Researcher: The target is a bacterial PTS EIIB type-2 domain-containing protein.

Target sequence: MSSAKYRALVCCRAGMGSSAMLKIKCDQVINEEGYSIATETGNLDAIQDFDGDLVITMSDLAEELLADAKIAHVAGIRNIVDKKEIKEQLEAFLEAVEA

Starting minibinder sequence: SLERRRRARAALADVKRILESILQAEEPLSNEETPKEAAIIRTVVLGGGVPPRVARKILRLADELEASKTMEEKERVMRKIIAIIDAQ

Predicted structure:
Amino acid sequence: MSSAKYRALVCCRAGMGSSAMLKIKCDQVINEEGYSIATETGNLDAIQDFDGDLVITMSDLAEELLADAKIAHVAGIRNIVDKKEIKEQLEAFLEAVEA
Amino acid sequence: SLERRRRARAALADVKRILESILQAEEPLSNEETPKEAAIIRTVVLGGGVPPRVARKILRLADELEASKTMEEKERVMRKIIAIIDAQ
Repeated sequence: MSSAKYRALVCCRAGMGSSAMLKIKCDQVINEEGYSIATETGNLDAIQDFDGDLVITMSDLAEELLADAKIAHVAGIRNIVDKKEIKEQLEAFLEAVEA
Repeated sequence: SLERRRRARAALADVKRILESILQAEEPLSNEETPKEAAIIRTVVLGGGVPPRVARKILRLADELEASKTMEEKERVMRKIIAIIDAQ
């Protein structure tokens, strides 16, 4: 499990079902593309204690987290099943941390 | 109670958001992915304390979704679930 290079927290304000769905889609993209990213889910409270590399969430919460400047890398998703958007966001994260 | 109604309403809204996201997506829902989505729907409905009459309707439709073979069938079932939620 923890052999991946990066850790990501998948979290949605909407509820546990939406978070689980987004995690499934993220995991599908990660597996398809071969990214070294391990995902986990949590509630909104988990964000402040998360010691990993990336938070993946909906675009509205992502804007709040980035404005707060507490989280270095946040991926905001508009549609939780949009794998193209998820891929774009994960690649942007990887480019930023591997540059 | 008021707290139970709030939890049930939130659970139904969560299910509706998931289904709308799927219906709005450009890529169709595959037969390989559908069981996971049906399972999530069941978990949210049961965990949210949705009233039994409503829950049974949605759970039967989740079973129908899981058994569906075409995207047309899947969309029809998903829209039925949304209609039930909207009627609440």

Modeller: Every structure, and every gain, loss or tie, is a computational estimate rather than a measurement.

Researcher: Can the binder edits D14G in helix 1 and E33M in helix 2 be regarded as beneficial together?

Modeller: No, they are predicted to be highly detrimental, leaving no reliable bound pose. The binder's Asp14 hydrogen-bonds to the backbone of target Gly17 and Ser18 and to the Ser18 side chain, while its Glu33 forms a salt bridge with target Lys25. Both carboxylates go at once, so the blame cannot be divided.

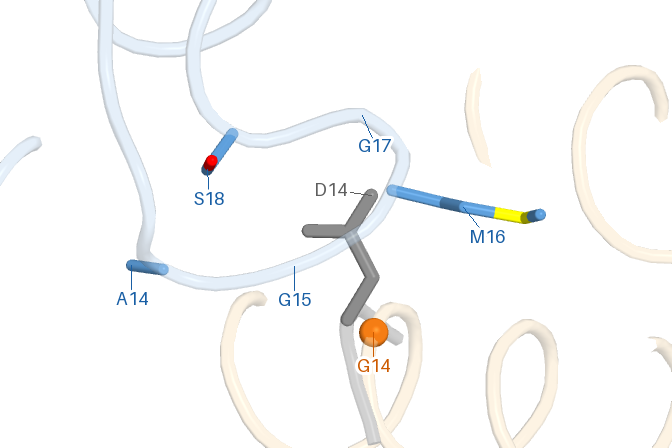
D14G beside target Ala14 to Ser18, with the old side chain gray, the new one orange and target residues blue. Only one of the repeated predictions is pictured each time, with dashes for its possible hydrogen bonds; some don't hold up in repeat predictions, and the text doesn't count them.

Researcher: Is a variant with E27D, in a loop, and I40L, in helix 2, worth synthesizing for tighter binding?

Modeller: No, it is expected to bind far worse, and its placement is uncertain. Binder Glu27 has no steady target contact, whereas binder Ile40 rests against target Gly17, Ala20, Met21 and Ile24. That makes leucine's different branching the likelier cause, though the pair does not isolate it.

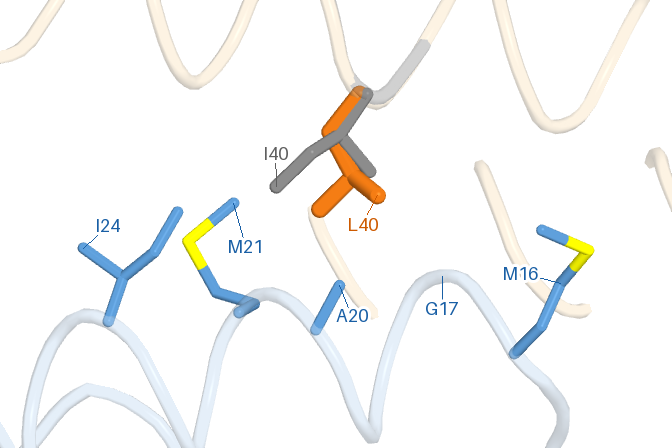
I40L overlaid on the earlier pose, near target Gly17, Ala20, Met21 and Ile24.

Researcher: Would D14Q alone make a stronger or a weaker candidate?

Modeller: Much weaker, by prediction, with no dependable complex. Glutamine can hydrogen-bond, but it is longer than aspartate and uncharged. The backbone at target Gly17 and Ser18 lies at the start of a helix, where exposed NH groups typically welcome a negative charge.

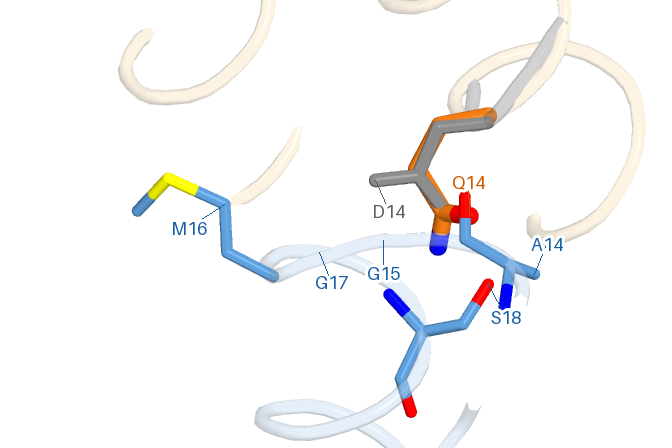
D14Q overlaid on the earlier pose, near target Ala14 to Ser18.

Researcher: Is S21K with Q24N, both in helix 1, predicted to bind more strongly?

Modeller: No, predicted binding is far weaker, and no clear pose emerges. Binder Ser21 makes a backbone hydrogen bond with target Asn79, which binder Gln24 only grazes. A long, charged lysine may fit poorly there, but either edit could contribute.

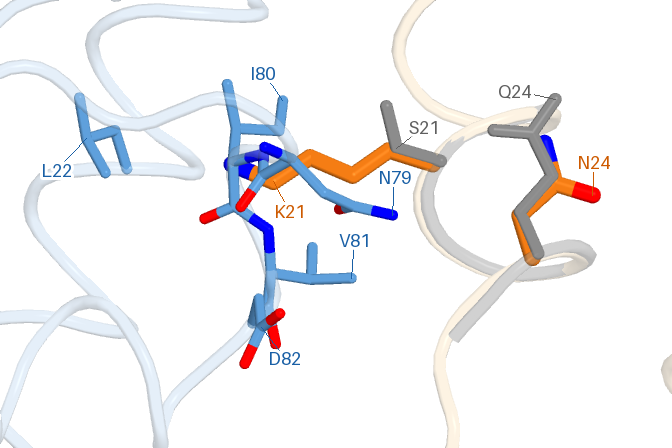
S21K and Q24N overlaid on the earlier pose, near target Asn79 to Asp82.

Researcher: Can E33D with V44I, both in helix 2, be considered beneficial?

Modeller: No, the pair is computed to be very detrimental. Binder Asp33 keeps the salt bridge to target Lys25 and adds a hydrogen bond to target Gln28. Binder Ile44 presses on target Gly17, which valine hardly reaches, and binder Glu27 meets target Lys83. However, binder Asp14 loses its packing against target Gly15 and Gly17, and binder Glu37 loses its bridge to target Lys25. The larger isoleucine may shift the binder, although this step cannot separate the edits.

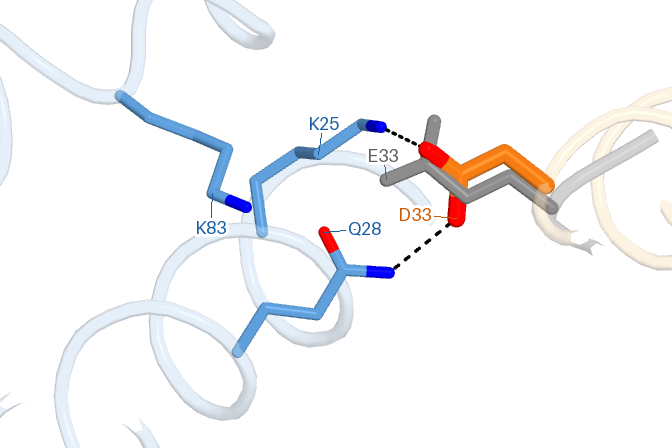
E33D with target Lys25, Gln28 and Lys83.

Researcher: Is I40W worth making if I want tighter binding?

Modeller: No, it is predicted to bind far worse and has no trustworthy pose. Binder Ile40 lies against the target helix running through Gly17, Ala20, Met21 and Ile24. Tryptophan is also hydrophobic, but its rings are probably too bulky for that space.

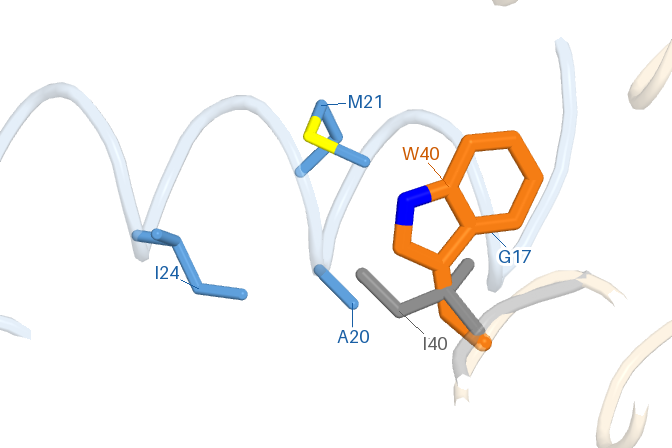
I40W overlaid on the earlier pose, near target Gly17, Ala20, Met21 and Ile24.

Researcher: Would I18N with I22H, in helix 1, be a stronger or a weaker candidate?

Modeller: Far weaker, the prediction suggests, with no settled position on the target. Binder Ile18 covers target Gly17 and Ser18, and binder Ile22 touches target Val81. Making both polar plausibly removes the hydrophobic face that seats this helix.

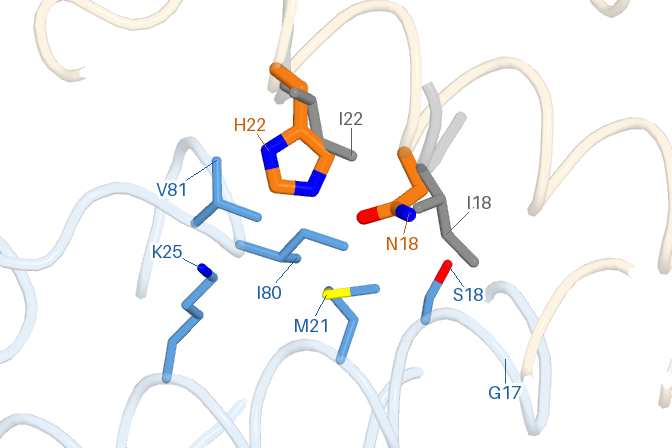
I18N and I22H overlaid on the earlier pose, near target Gly17, Ser18 and Val81.

Researcher: Is R17S, in helix 1, predicted to bind more strongly?

Modeller: Yes, predicted binding is stronger, and this variant replaces the start as the working design. Binder Arg17 leans on target Ala14, whereas serine only brushes target Ala14 and Ser18. Binder Asp14 now packs against target Ala14, so removing arginine may let the aspartate settle more closely.

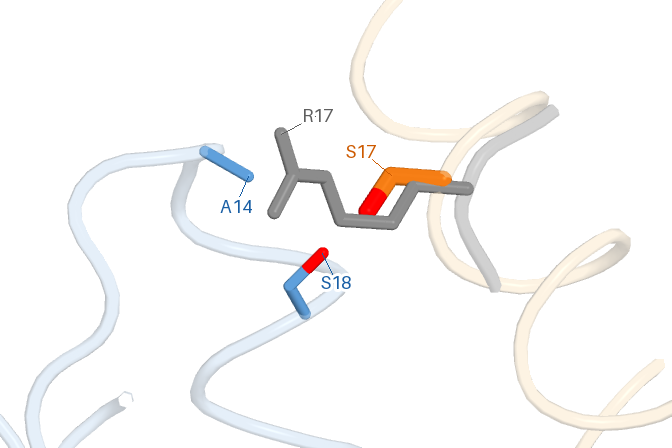
R17S with target Ala14 and Ser18.

Researcher: Can E37R, in helix 2, be regarded as beneficial to that working design?

Modeller: No, it is predicted to be strongly detrimental. Glutamate and arginine at binder position 37 both touch target Met21, but arginine brings a positive charge close to target Lys25. Repulsion is the likely cost.

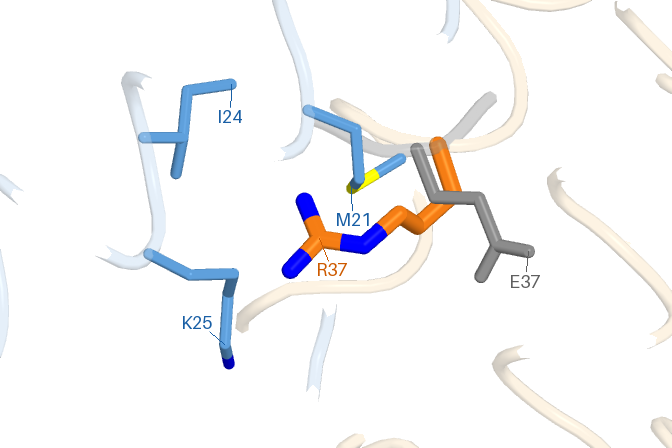
E37R with target Met21, Ile24 and Lys25.

Researcher: Is D14F with E33F worth synthesizing?

Modeller: No, expected binding is much worse, without a credible complex. In the working design, binder Asp14 hydrogen-bonds to the backbone of target Met16, Gly17 and Ser18, and binder Glu33 engages target Lys25 and Gln28. A phenylalanine side chain can supply none of these polar interactions.

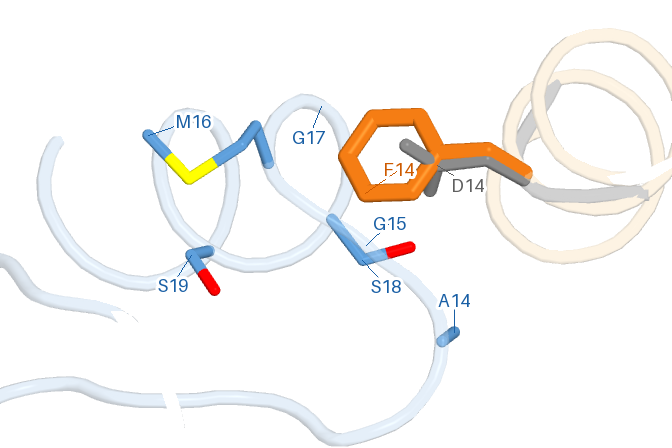
D14F overlaid on the earlier pose, near target Ala14 to Ser19.

Researcher: Would S21N with E33D be stronger or weaker?

Modeller: Stronger, by prediction, and both edits join the working design. Binder Asn21 keeps serine's backbone hydrogen bond with target Asn79 and its contact with target Ile80, then adds packing against that Asn79 and a hydrogen bond to the Ile80 backbone. Binder Asp33 has the same partners as glutamate, and binder Glu27 gains contact with target Lys83. The new bond points toward asparagine, but neither edit is tested alone.

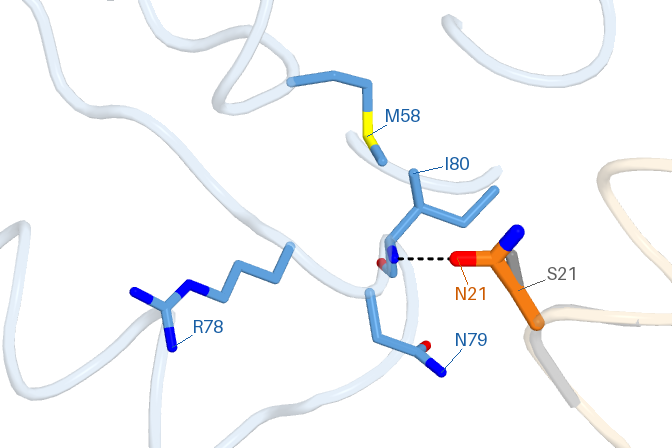
S21N with target Met58, Arg78, Asn79 and Ile80.

Researcher: Is D14G by itself predicted to strengthen binding in this background?

Modeller: No, modelled binding is far weaker and the pose becomes unreliable. Glycine removes the side chain that bonds to target Met16, Gly17 and Ser18, and it may also loosen helix 1. Here the loss of binder Asp14 is enough on its own.

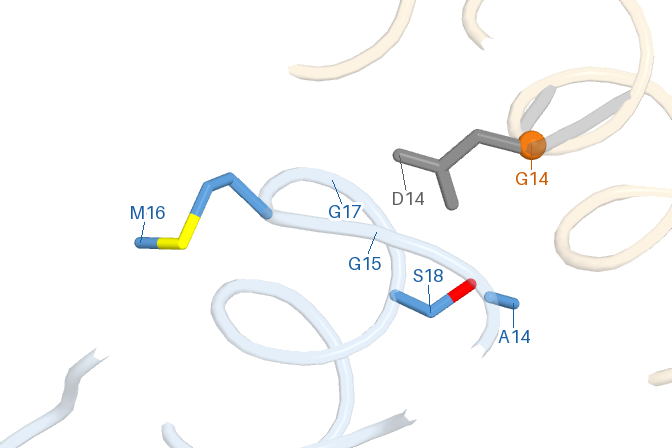
D14G overlaid on the earlier pose, near target Ala14 to Ser18.

Researcher: Can D33E with V44A be counted as beneficial?

Modeller: No, it is predicted to be detrimental. Binder Glu33 bridges to target Lys25 and Lys83 but lacks aspartate's hydrogen bond to target Gln28, and binder Ala44 loses valine's light touch on target Gly17. Elsewhere, binder Glu37 gains a bridge to target Lys25 and binder Ile40 reaches target Ile24, while binder Glu27 leaves target Lys83. Extra salt bridges do not guarantee a better design.

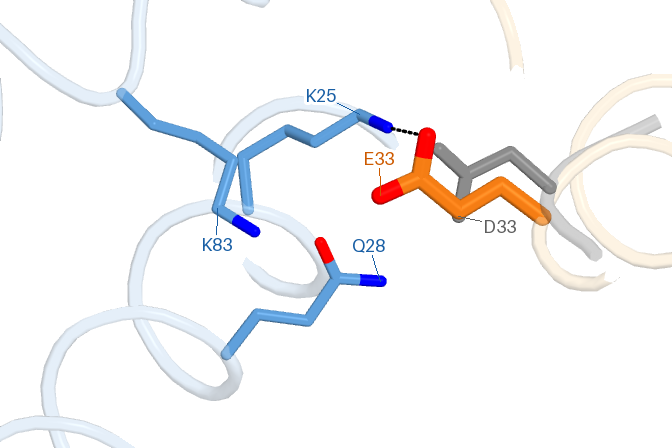
D33E with target Lys25, Gln28 and Lys83.

Researcher: Is D14E worth synthesizing for tighter binding?

Modeller: No, it is expected to bind worse. Glutamate keeps the charge and the hydrogen bonds to target Gly17 and Ser18, but misses the backbone of target Met16. Binder Ile18 also loses contact with target Gly17 and Met21, suggesting that the longer side chain nudges helix 1 away.

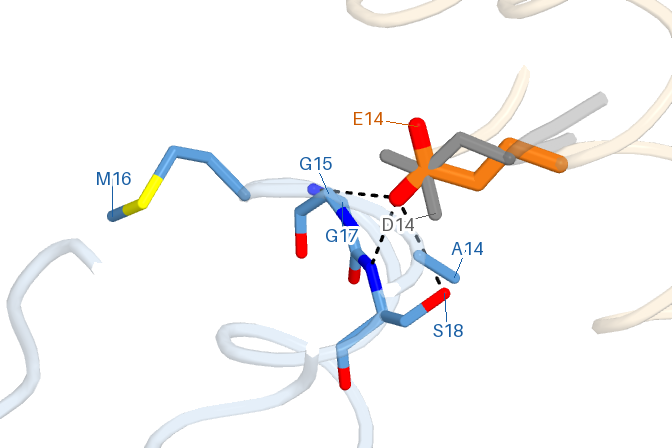
D14E with target Ala14 to Ser18.

Researcher: Would I22F with V44L make a stronger or a weaker candidate?

Modeller: Much weaker, as modelled, with no convincing pose. Binder Ile22 sits against target Val81, and binder Val44 just reaches target Gly17. Both replacements stay hydrophobic but are larger and lack beta branching, so poor fit at either site is plausible.

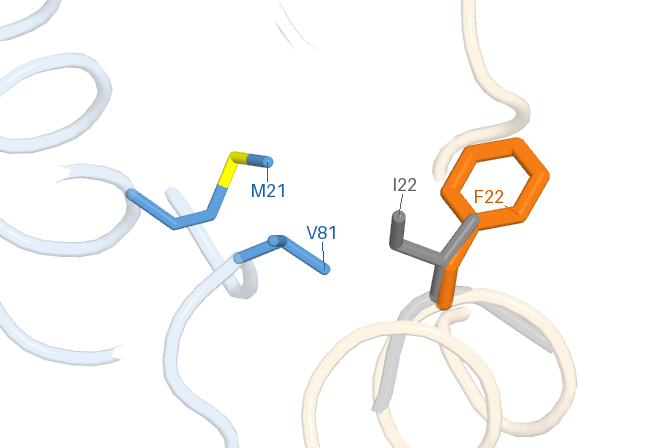
I22F overlaid on the earlier pose, near target Met21 and Val81.

Researcher: Is I40M predicted to bind more strongly?

Modeller: No, it is predicted to bind more weakly. Methionine touches target Gly17, Ala20 and Met21 just as isoleucine does. Yet binder Lys36 loses target Ile24 and binder Glu37 loses target Met21, so the new shape may alter how helix 2 sits.

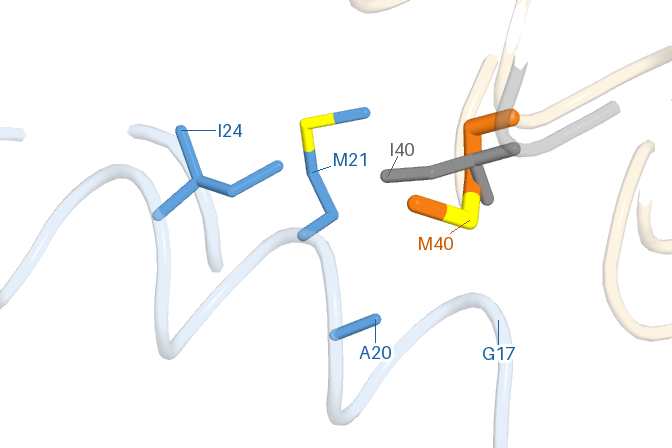
I40M with target Gly17, Ala20, Met21 and Ile24.

Researcher: Can D14Y be regarded as beneficial for engaging the target?

Modeller: No, it is computed to be severely detrimental, leaving the binder's placement unresolved. Tyrosine's hydroxyl sits at the end of a large, neutral ring, probably a poor substitute for a compact carboxylate against the backbone of target Met16 to Ser18.

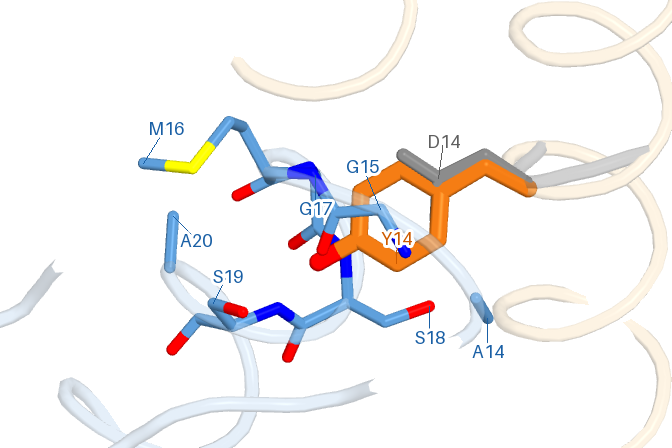
D14Y overlaid on the earlier pose, near target Ala14 to Ala20.

Researcher: Is E37V worth making for tighter binding?

Modeller: Yes, likely so: predicted binding improves, and the edit enters the working design. Binder Val37 lies against target Met21 as glutamate does, while binder Ile18 loses that methionine and binder Glu27 loses target Lys83. A nonpolar neighbour may suit methionine better, but the contacts alone do not explain the gain.

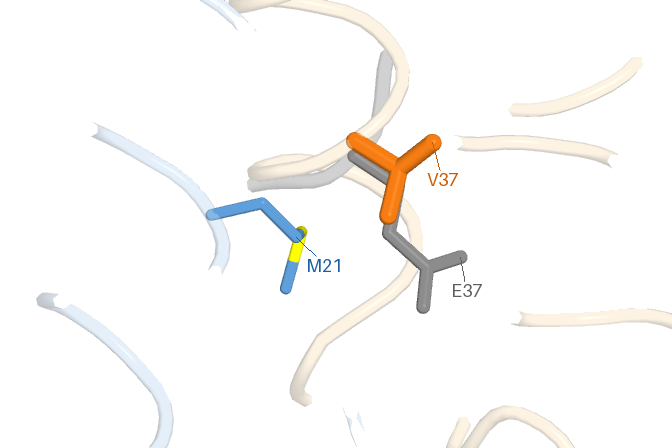
E37V with target Met21.

Researcher: Would S17Y with N21D be stronger or weaker?

Modeller: Neither; predicted binding is about equivalent, so the working design stays. Binder Tyr17 reaches target Cys12, Ala14, Met58 and Ile80, well beyond serine's light contact, and binder Asp21 keeps asparagine's interactions with target Asn79 and Ile80. The added packing may be worth little, or the new charge may offset it.

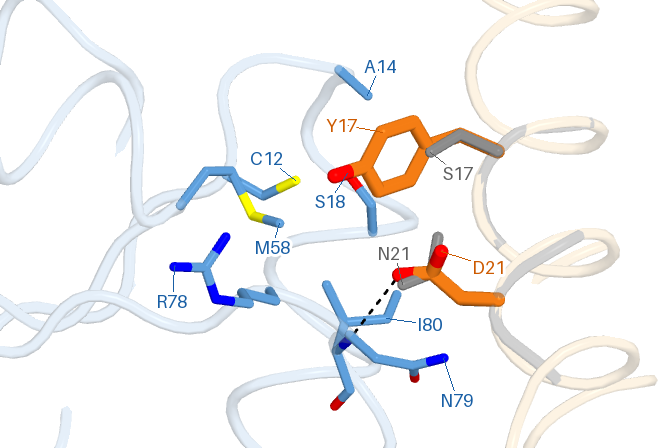
S17Y and N21D with target Cys12, Ala14, Met58, Asn79 and Ile80.

Researcher: Which design ranks highest overall?

Modeller: The one carrying R17S, S21N, E33D and E37V. It is predicted to bind far better than the start, with a confidently modelled interface.

Its sequence: SLERRRRARAALADVKSILENILQAEEPLSNEDTPKVAAIIRTVVLGGGVPPRVARKILRLADELEASKTMEEKERVMRKIIAIIDAQ

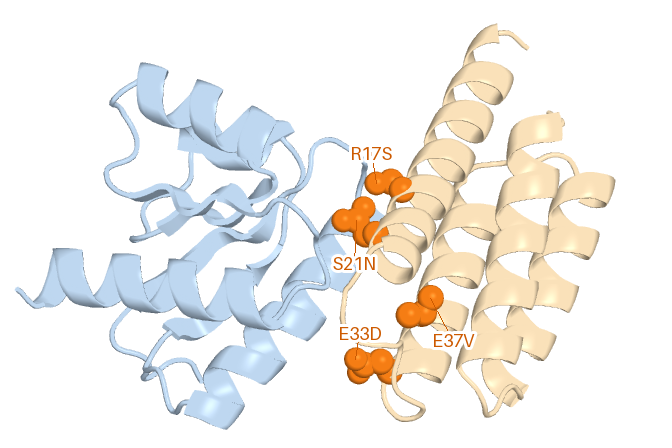
The whole final complex, with the target pale blue, the binder pale orange and side chains that differ from the start as orange spheres.

Researcher: What does this target want from a binder?

Modeller: Above all, the predictions favor aspartate at binder position 14, its short carboxylate meeting the backbone of target Met16 to Ser18. Glutamate is worse, and glycine, glutamine and tyrosine are far worse.

Around it, they favor branched hydrophobic side chains: binder Ile40 on target Gly17, Ala20 and Met21, and binder Val37 on target Met21. Binder Ile18 on target Gly17 and Ser18, binder Ile22 on target Val81, and binder Val44 also seem worth keeping, though that evidence comes from paired edits.

The favored polar contacts are binder Asn21 with target Asn79 and Ile80, and binder Asp33 with target Lys25 and Gln28, again supported as a pair. At binder position 17, serine outranks arginine, and tyrosine is tolerated alongside binder Asp21.

The predictions argue against a positive charge at binder position 37 near target Lys25, methionine or tryptophan at binder position 40, and making binder positions 18 and 22 both polar.